# Nanobody replacements at a helical site on PII

The target was nitrogen regulatory protein PII, a signalling protein of nitrogen metabolism. The site was a helical surface with a small hydrophobic patch bordered by charges.

Target sequence: MKKVECILRPGKLEEVKDALSRFGVKGMTVYQVMGCGLQGGRKEVYRGTELTINLLPKIKMEIVVADKDADEIVAIITKTAKTGQIGDGKIFISPVENVVRIRTGESAESAI

Starting nanobody: EVQLVESGGGLVQAGGSLRLSCVASGIILDYDSTAWYRQPPGNERDWVATILGDDEIYADSVKGRFTVSRDNAKNTLYLQMNSLEPEDTATYYCWDRGNKIWGQGTLVTVSS

Predicted starting complex, target first:
Amino acid sequence: MKKVECILRPGKLEEVKDALSRFGVKGMTVYQVMGCGLQGGRKEVYRGTELTINLLPKIKMEIVVADKDADEIVAIITKTAKTGQIGDGKIFISPVENVVRIRTGESAESAI
Amino acid sequence: EVQLVESGGGLVQAGGSLRLSCVASGIILDYDSTAWYRQPPGNERDWVATILGDDEIYADSVKGRFTVSRDNAKNTLYLQMNSLEPEDTATYYCWDRGNKIWGQGTLVTVSS
């Protein structure tokens, strides 16, 4: 099993959510976050020191999928969320040892 | 009762083309849940292409060379493979995610 965490533009949340729902993803967790990107960050001078501070609102979405679905899910998210501009976000993929559904005690792929 | 049958595989020279078919019986294909996978010799099955609603999603290794499509009247999923490379040699499988059914596979061999 893989955990797929993506950082998205806020305006792409609905489209990505819909695409993943069509795929059959039922469980997802969404976080409102602030992200630092390479978007030519604004320079500020603080106490004589030049600083770049560029935290922008982003969406973090977290899902767990079967190993065989991970590449397909990444391709779906990428196609749906891409604008081609700096700040489109990133997708992080990590292994998940096990999943347990709290209500039923189901585990592994039957819990996702 | 329910089955997917792939056909159209064979031996082809590099640069050639093949069209694979996946015919479903006992179900109507769900184009939100139907994909092509391939298993290269000695390797695991890899995702190739998916129809997701009105979208076609491709693995990076086949973009621009492969086209997935469907014919609802024939209950058939197609994979048009152009500009074939030796690395495309694999057994190709149709996958219906909604019913969790694999086809039997069709072998494609691309000679150099």

Structures and outcomes alike came from comparing computed models, and nothing was measured. Numbering runs sequentially along each chain and follows no antibody scheme.

At the start, the binder's CDR2 residues L52 and I57 covered the patch formed by target A19, F23, A75 and I76, flanked by R22 and K79. Binder W47 lay against target D71, E72 and A75, while binder Y37 and T50 hydrogen-bonded to E72. From CDR3, R97 rested on target F23 and paired with D69 and E72.

## Round 1: D32V/E56Q/Y58R

D32V/E56Q/Y58R was classed as affinity-reducing in the prediction, so the starting design remained the running best. Binder D32 in CDR1 had grazed target R22 and F23, and Y58 in CDR2 had grazed A75; neither successor held a contact. Position 56 lost its backbone hydrogen bond to target K79, and binder L52 came off R22. The edges of the interface seemed to loosen, though no single replacement could be blamed.

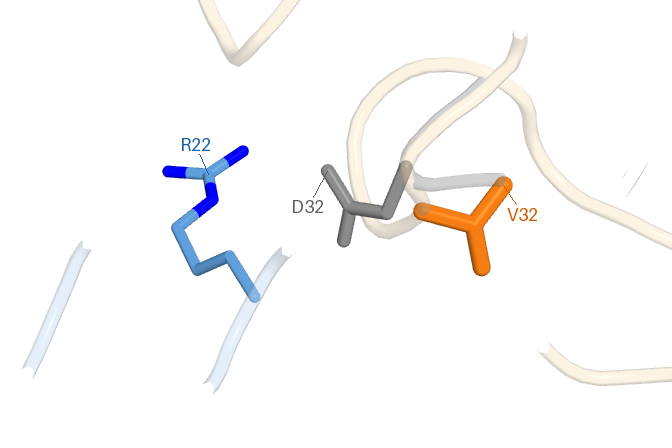
D32V beside target R22, with the old side chain in gray, the new one in orange and the target in blue. Only one of the repeated predictions is pictured each time, with dashes for its possible hydrogen bonds; only those that persist from model to model count as bonds in the text.

## Round 2: D32N

D32N was expected to leave the complex essentially unchanged, and it was not kept. The asparagine gave up the aspartate's faint contacts with target R22 and F23, suggesting that the negative charge contributed little here.

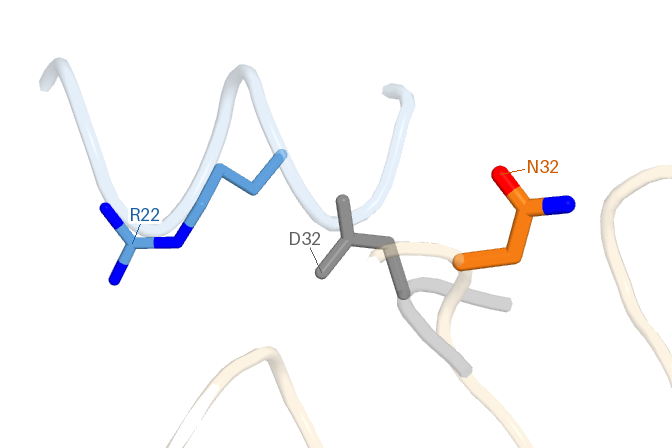
D32N, shown with target R22.

## Round 3: T50S/L52D

Against the running best, the predicted outcome for T50S/L52D was a large loss. The variant could not be placed reliably on the target. Serine removed a methyl group from the residue lying against target E72, while aspartate put a charge where leucine had covered A19, F23 and I76. Burying that carboxylate would probably be costly even near R22, but the two effects were not separated.

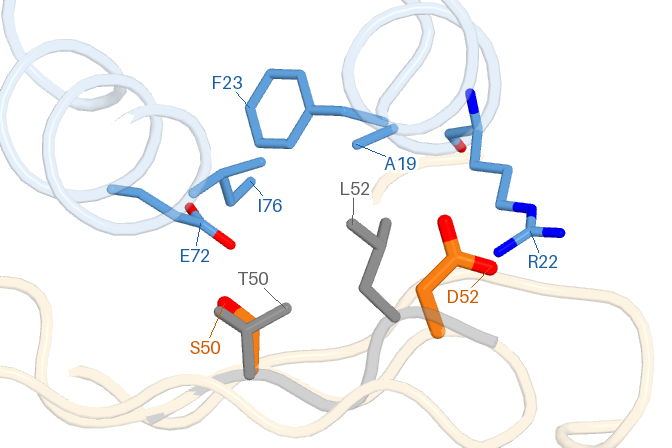
T50S/L52D laid onto the earlier pose, with target A19, R22, F23, E72 and I76.

## Round 4: I57R

I57R amounted to a major predicted setback. The isoleucine had fitted against target A75, I76 and K79, and with arginine no convincing binding mode emerged. A long cation probably suited neither the nonpolar surface nor the neighbouring lysine.

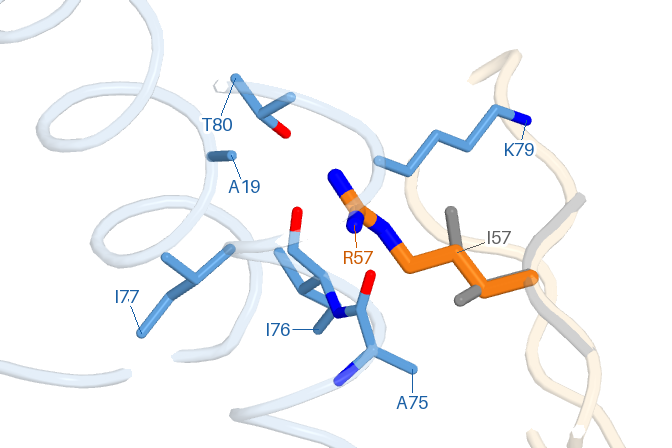
I57R superimposed on the earlier pose, with target residues including A75, I76 and K79.

## Round 5: S33R/W95E

With S33R/W95E in place, the target was predicted to be engaged better than by the running best, and both were carried forward. In CDR3, W95 had only brushed target K68, whereas E95 formed a salt bridge with it. In CDR1, R33 just reached target F23, where serine had made no lasting contact. The new charge pair looked the likelier explanation, although the replacements arrived together.

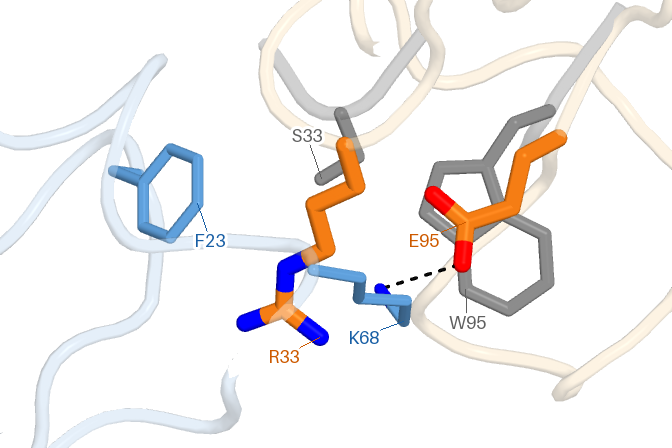
S33R/W95E with target F23 and K68.

## Round 6: A35S

My read on the modelled A35S was a probable loss in affinity. This CDR1 alanine had sat at the fringe of target E72, and serine added a hydrogen bond to it. The contacts alone did not explain the loss; perhaps a carboxylate already served by binder Y37 and T50 could not repay the desolvation of another hydroxyl.

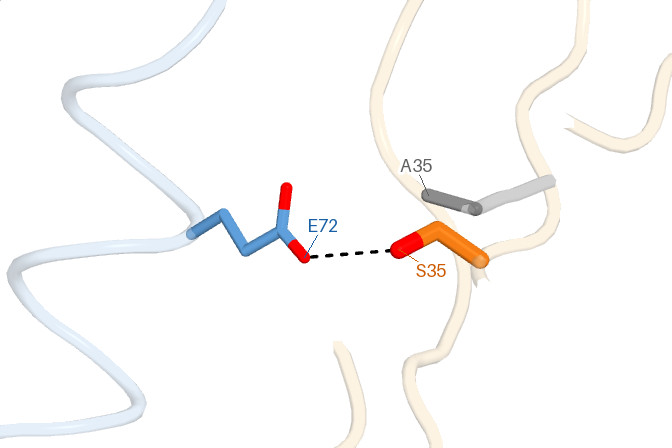
A35S next to target E72.

## Round 7: L52V/I57V/R97K

The prediction classed L52V/I57V/R97K as strongly affinity-reducing. V52 kept target I76 but no longer reached A19 or R22, while V57 and K97 retained their predecessors' partners. Elsewhere, binder W47 gained a hydrogen bond to target E72, but the links from binder E56 to K79 and from E95 to K68 disappeared. The shorter side chains may together have changed how the nanobody sat.

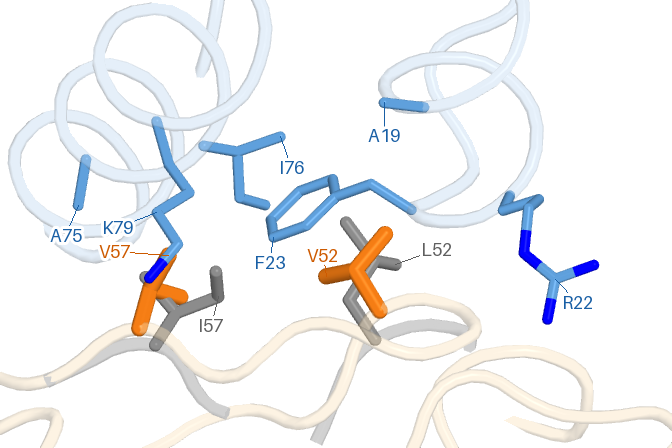
L52V and I57V among target A19, R22, F23, A75, I76 and K79.

## Round 8: R97L

R97L was expected to weaken the complex severely. Arginine had combined packing against target F23 with a salt bridge to E72, and the leucine variant found no dependable placement. Leucine could in principle cover an aromatic ring, so I inferred that this position also needed polar character.

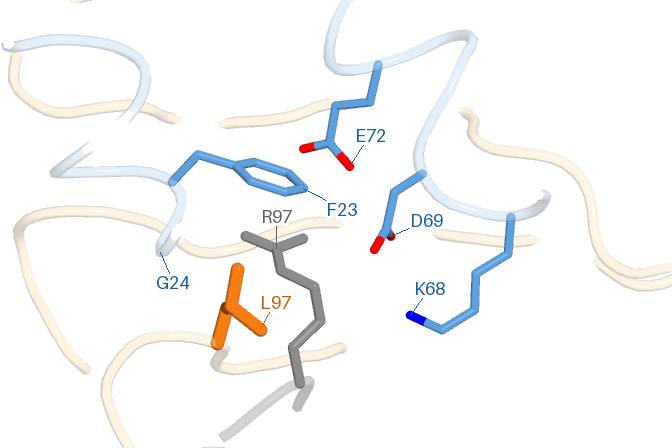
R97L with target F23, G24, K68, D69 and E72.

## Round 9: D32T/R33S/L52I

Relative to the running best, the computed outcome for D32T/R33S/L52I was a heavy loss. Binder D32 had by now settled against target R22, R33 lightly touched F23, and L52 spanned A19, R22 and I76. The variant's docking was too uncertain to assign contacts. Isoleucine's branching may have fitted the patch poorly, but the CDR1 changes could equally have been responsible.

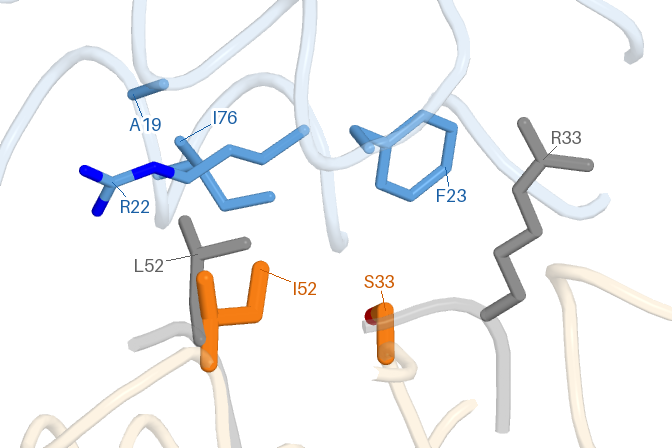
L52I and R33S with target A19, R22, F23 and I76.

## Round 10: T50Y/R97K

T50Y/R97K came out as a large setback in the modelling. No trustworthy complex was obtained. Tyrosine was probably too bulky for the space where threonine hydrogen-bonded to target E72. Lysine had preserved the contacts of position 97 in round 7, but that variant also fared badly, so it could not be cleared.

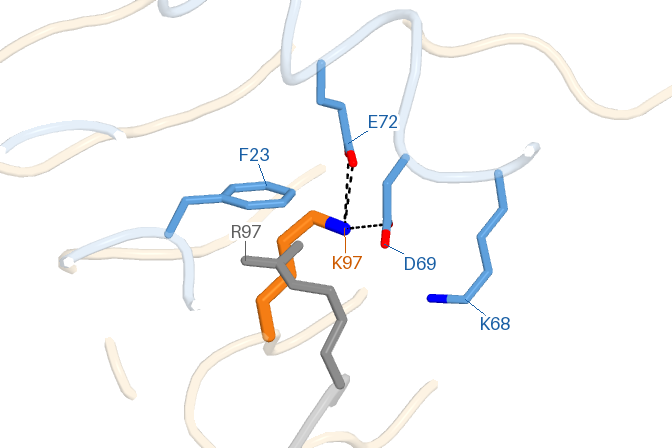
R97K with target F23, K68, D69 and E72.

## Round 11: L52Q/D55Y/R97L

Carrying L52Q/D55Y/R97L, the nanobody was predicted to engage the target far worse than the running best. Its position was left unresolved. Glutamine brought a polar group to the hydrophobic patch, and tyrosine replaced a CDR2 aspartate that had leaned on target K79. Since R97L alone had caused a comparable loss, little could be learned about the other two.

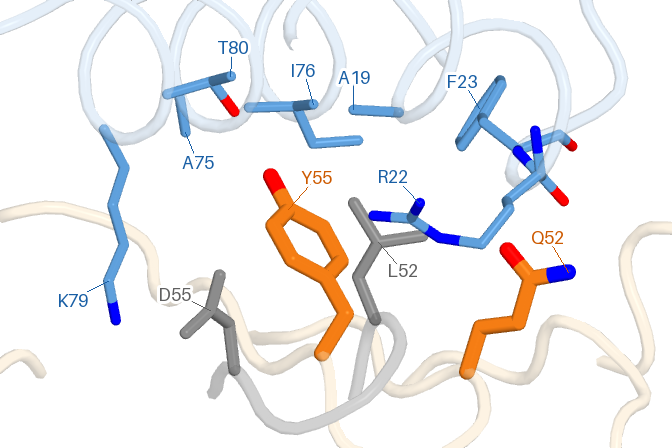
L52Q and D55Y laid onto the earlier pose, with target residues including A19, F23, I76 and K79.

## Round 12: T50P

I read the T50P prediction as a probable large loss in affinity, which left the round 5 design as the running best. No reliable arrangement emerged. Proline lacks the hydroxyl that had bonded to target E72, and it may also have distorted the strand leading into the CDR2 loop.

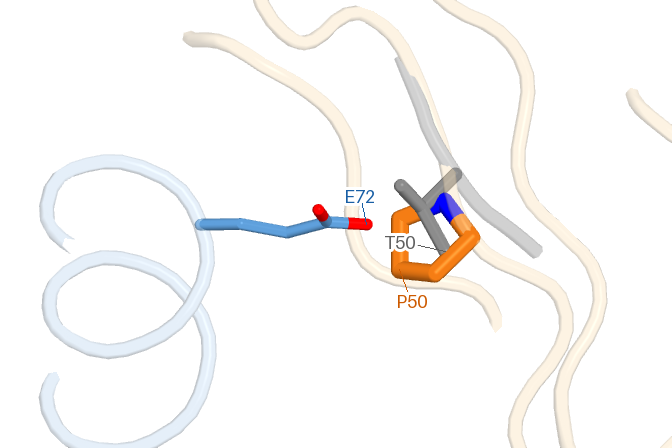
T50P beside target E72.

## Round 13: I28T

I28T was classed as affinity-enhancing in the prediction and joined the running best. Neither isoleucine nor threonine at this CDR1 position made a persistent contact with the target, so the contacts did not explain the gain. An indirect effect on the loop was possible.

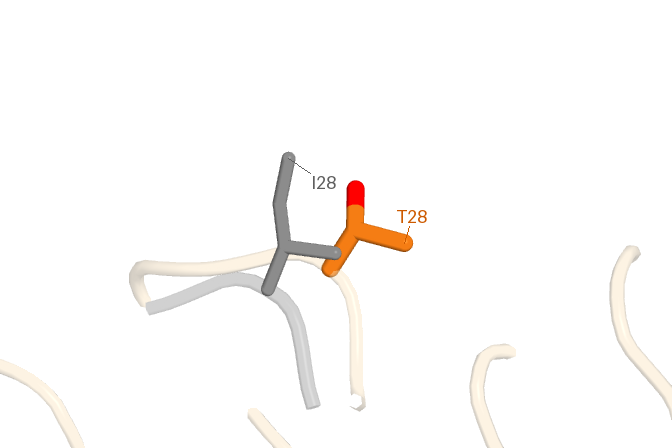
I28T, with no target residue near enough to be drawn.

## Round 14: G53D

G53D was expected to weaken the complex and was dropped. The CDR2 glycine had scarcely met target R22, whereas aspartate lay against it and formed a salt bridge. That looked favourable and did not account for the result. The loop may have needed glycine's backbone freedom, or been strained by another acid beside binder D54, D55 and E56.

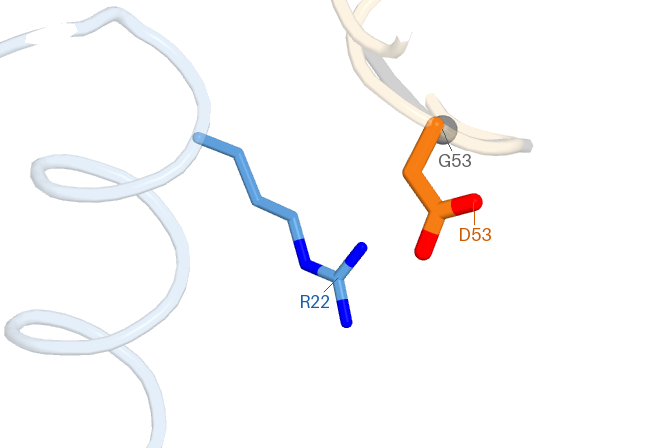
G53D with target R22.

## Round 15: I57L

Compared with the running best, I57L gave a predicted loss. Leucine kept target A75 and I76 and added contact with K79, but the backbone hydrogen bond from binder E56 to K79 vanished. As the two side chains are isomers, shape probably mattered: isoleucine may have held the adjacent backbone in a better position.

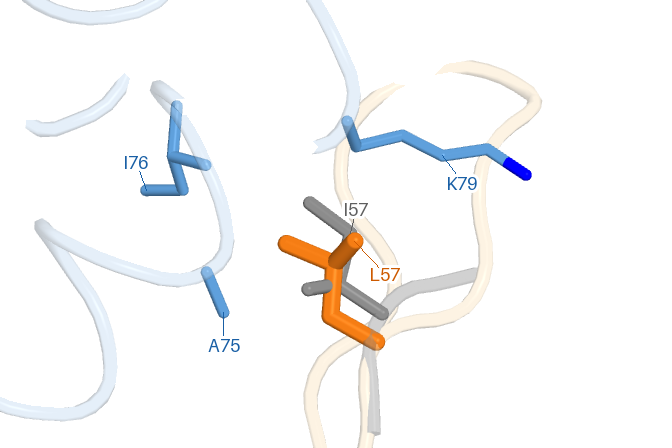
I57L with target A75, I76 and K79.

## Round 16: R97H

R97H amounted to a neutral change in the models, and arginine stayed. In the running best, R97 lay on target F23, hydrogen-bonded to its backbone and paired with D69, but also sat near the positive K68. Histidine kept the backbone bond and rested against target G24. Losing the salt bridge may have been offset by relief of that repulsion. Taken with R97L, this suggested that hydrogen bonding mattered more here than charge.

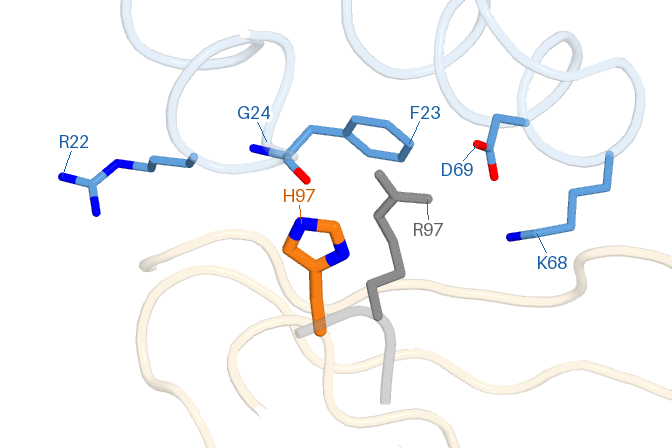
R97H with target R22, F23, G24, K68 and D69.

## Round 17: T28I/E95W

With T28I/E95W in place, modelled engagement was far worse than for the running best. Both replacements restored starting residues. Position 28 stayed clear of the target, while W95 gave up the salt bridge to K68 for a glancing contact. Binder L52 lost target R22, and the hydrogen bonds from binder E56 to K79 and from R97 to F23 went too.

New contacts from binder I57 to K79 and from R97 to E72 evidently did not compensate. The drop exceeded the earlier gain from I28T, suggesting that E95 was useful despite lying near the like-charged target E72.

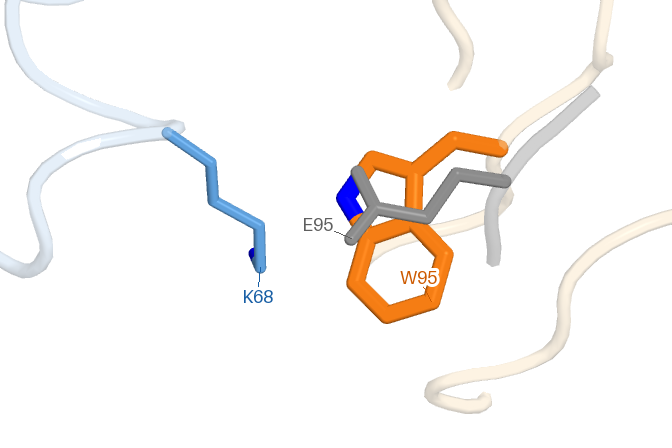
E95W beside target K68.

## Round 18: Y31G/D32N/Y58F

My read on the computed Y31G/D32N/Y58F complex was a probable gain in affinity, and all three were kept. N32 lay against target R22 and hydrogen-bonded to it, where aspartate had only grazed it. Position 31 remained out of steady contact, and F58 skimmed target A75 as tyrosine had. D32N alone had been neutral in round 2, so glycine next door, or the replacements kept since, may have helped asparagine reach R22. No variant separated these possibilities.

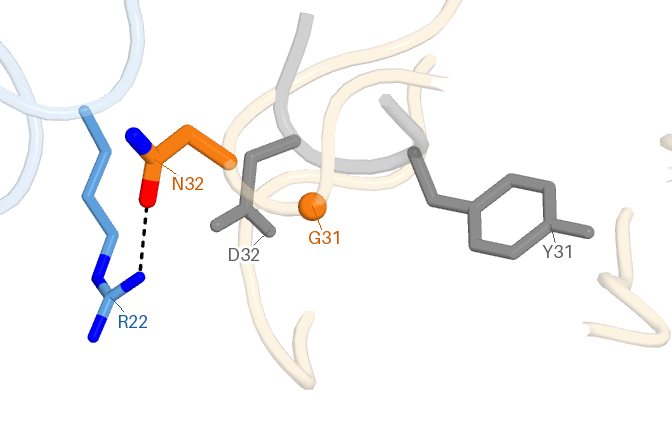
D32N and Y31G with target R22.

## The final design: I28T/Y31G/D32N/S33R/Y58F/W95E

The round 18 design was the best overall, with a confidently modelled interface and predicted binding far better than at the start.

Final sequence: EVQLVESGGGLVQAGGSLRLSCVASGITLDGNRTAWYRQPPGNERDWVATILGDDEIFADSVKGRFTVSRDNAKNTLYLQMNSLEPEDTATYYCEDRGNKIWGQGTLVTVSS

It retained the original residues over the hydrophobic patch and added polar contacts around them. In this model, binder R33 also lay on target F23 and formed a salt bridge with E72, and framework W102 rested against target K68.

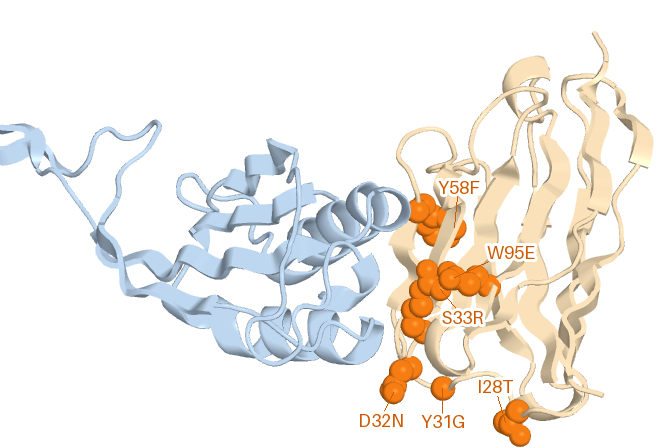
The whole final complex, with the target in pale blue, the binder in pale orange and side chains that differ from the start as orange spheres.

## What this target wants from a binder

The predictions favored closely fitting aliphatic side chains over target A19, F23, A75 and I76, namely leucine at binder position 52 and isoleucine at 57. Every variant that altered either fared worse, although 52 was never changed alone. Around target E72, they favored the compact hydroxyl of T50 and alanine over serine at 35, alongside framework Y37 and W47, which were never varied. Position 97 appeared to need a hydrogen-bond donor near target F23, with arginine and histidine serving about equally.

At the rim, the best models placed an acid at binder 95 opposite target K68, arginine at 33 near F23 and E72, and an amide at 32 beside R22, though each arrived with other replacements. Threonine at 28 helped without a steady target contact.

The predictions argued against charged or shortened side chains on the hydrophobic patch, bulk or proline at 50, aspartate for G53, and leucine at 97. An added hydrogen bond or salt bridge was not sufficient by itself, since A35S and G53D each made one and still lowered predicted affinity.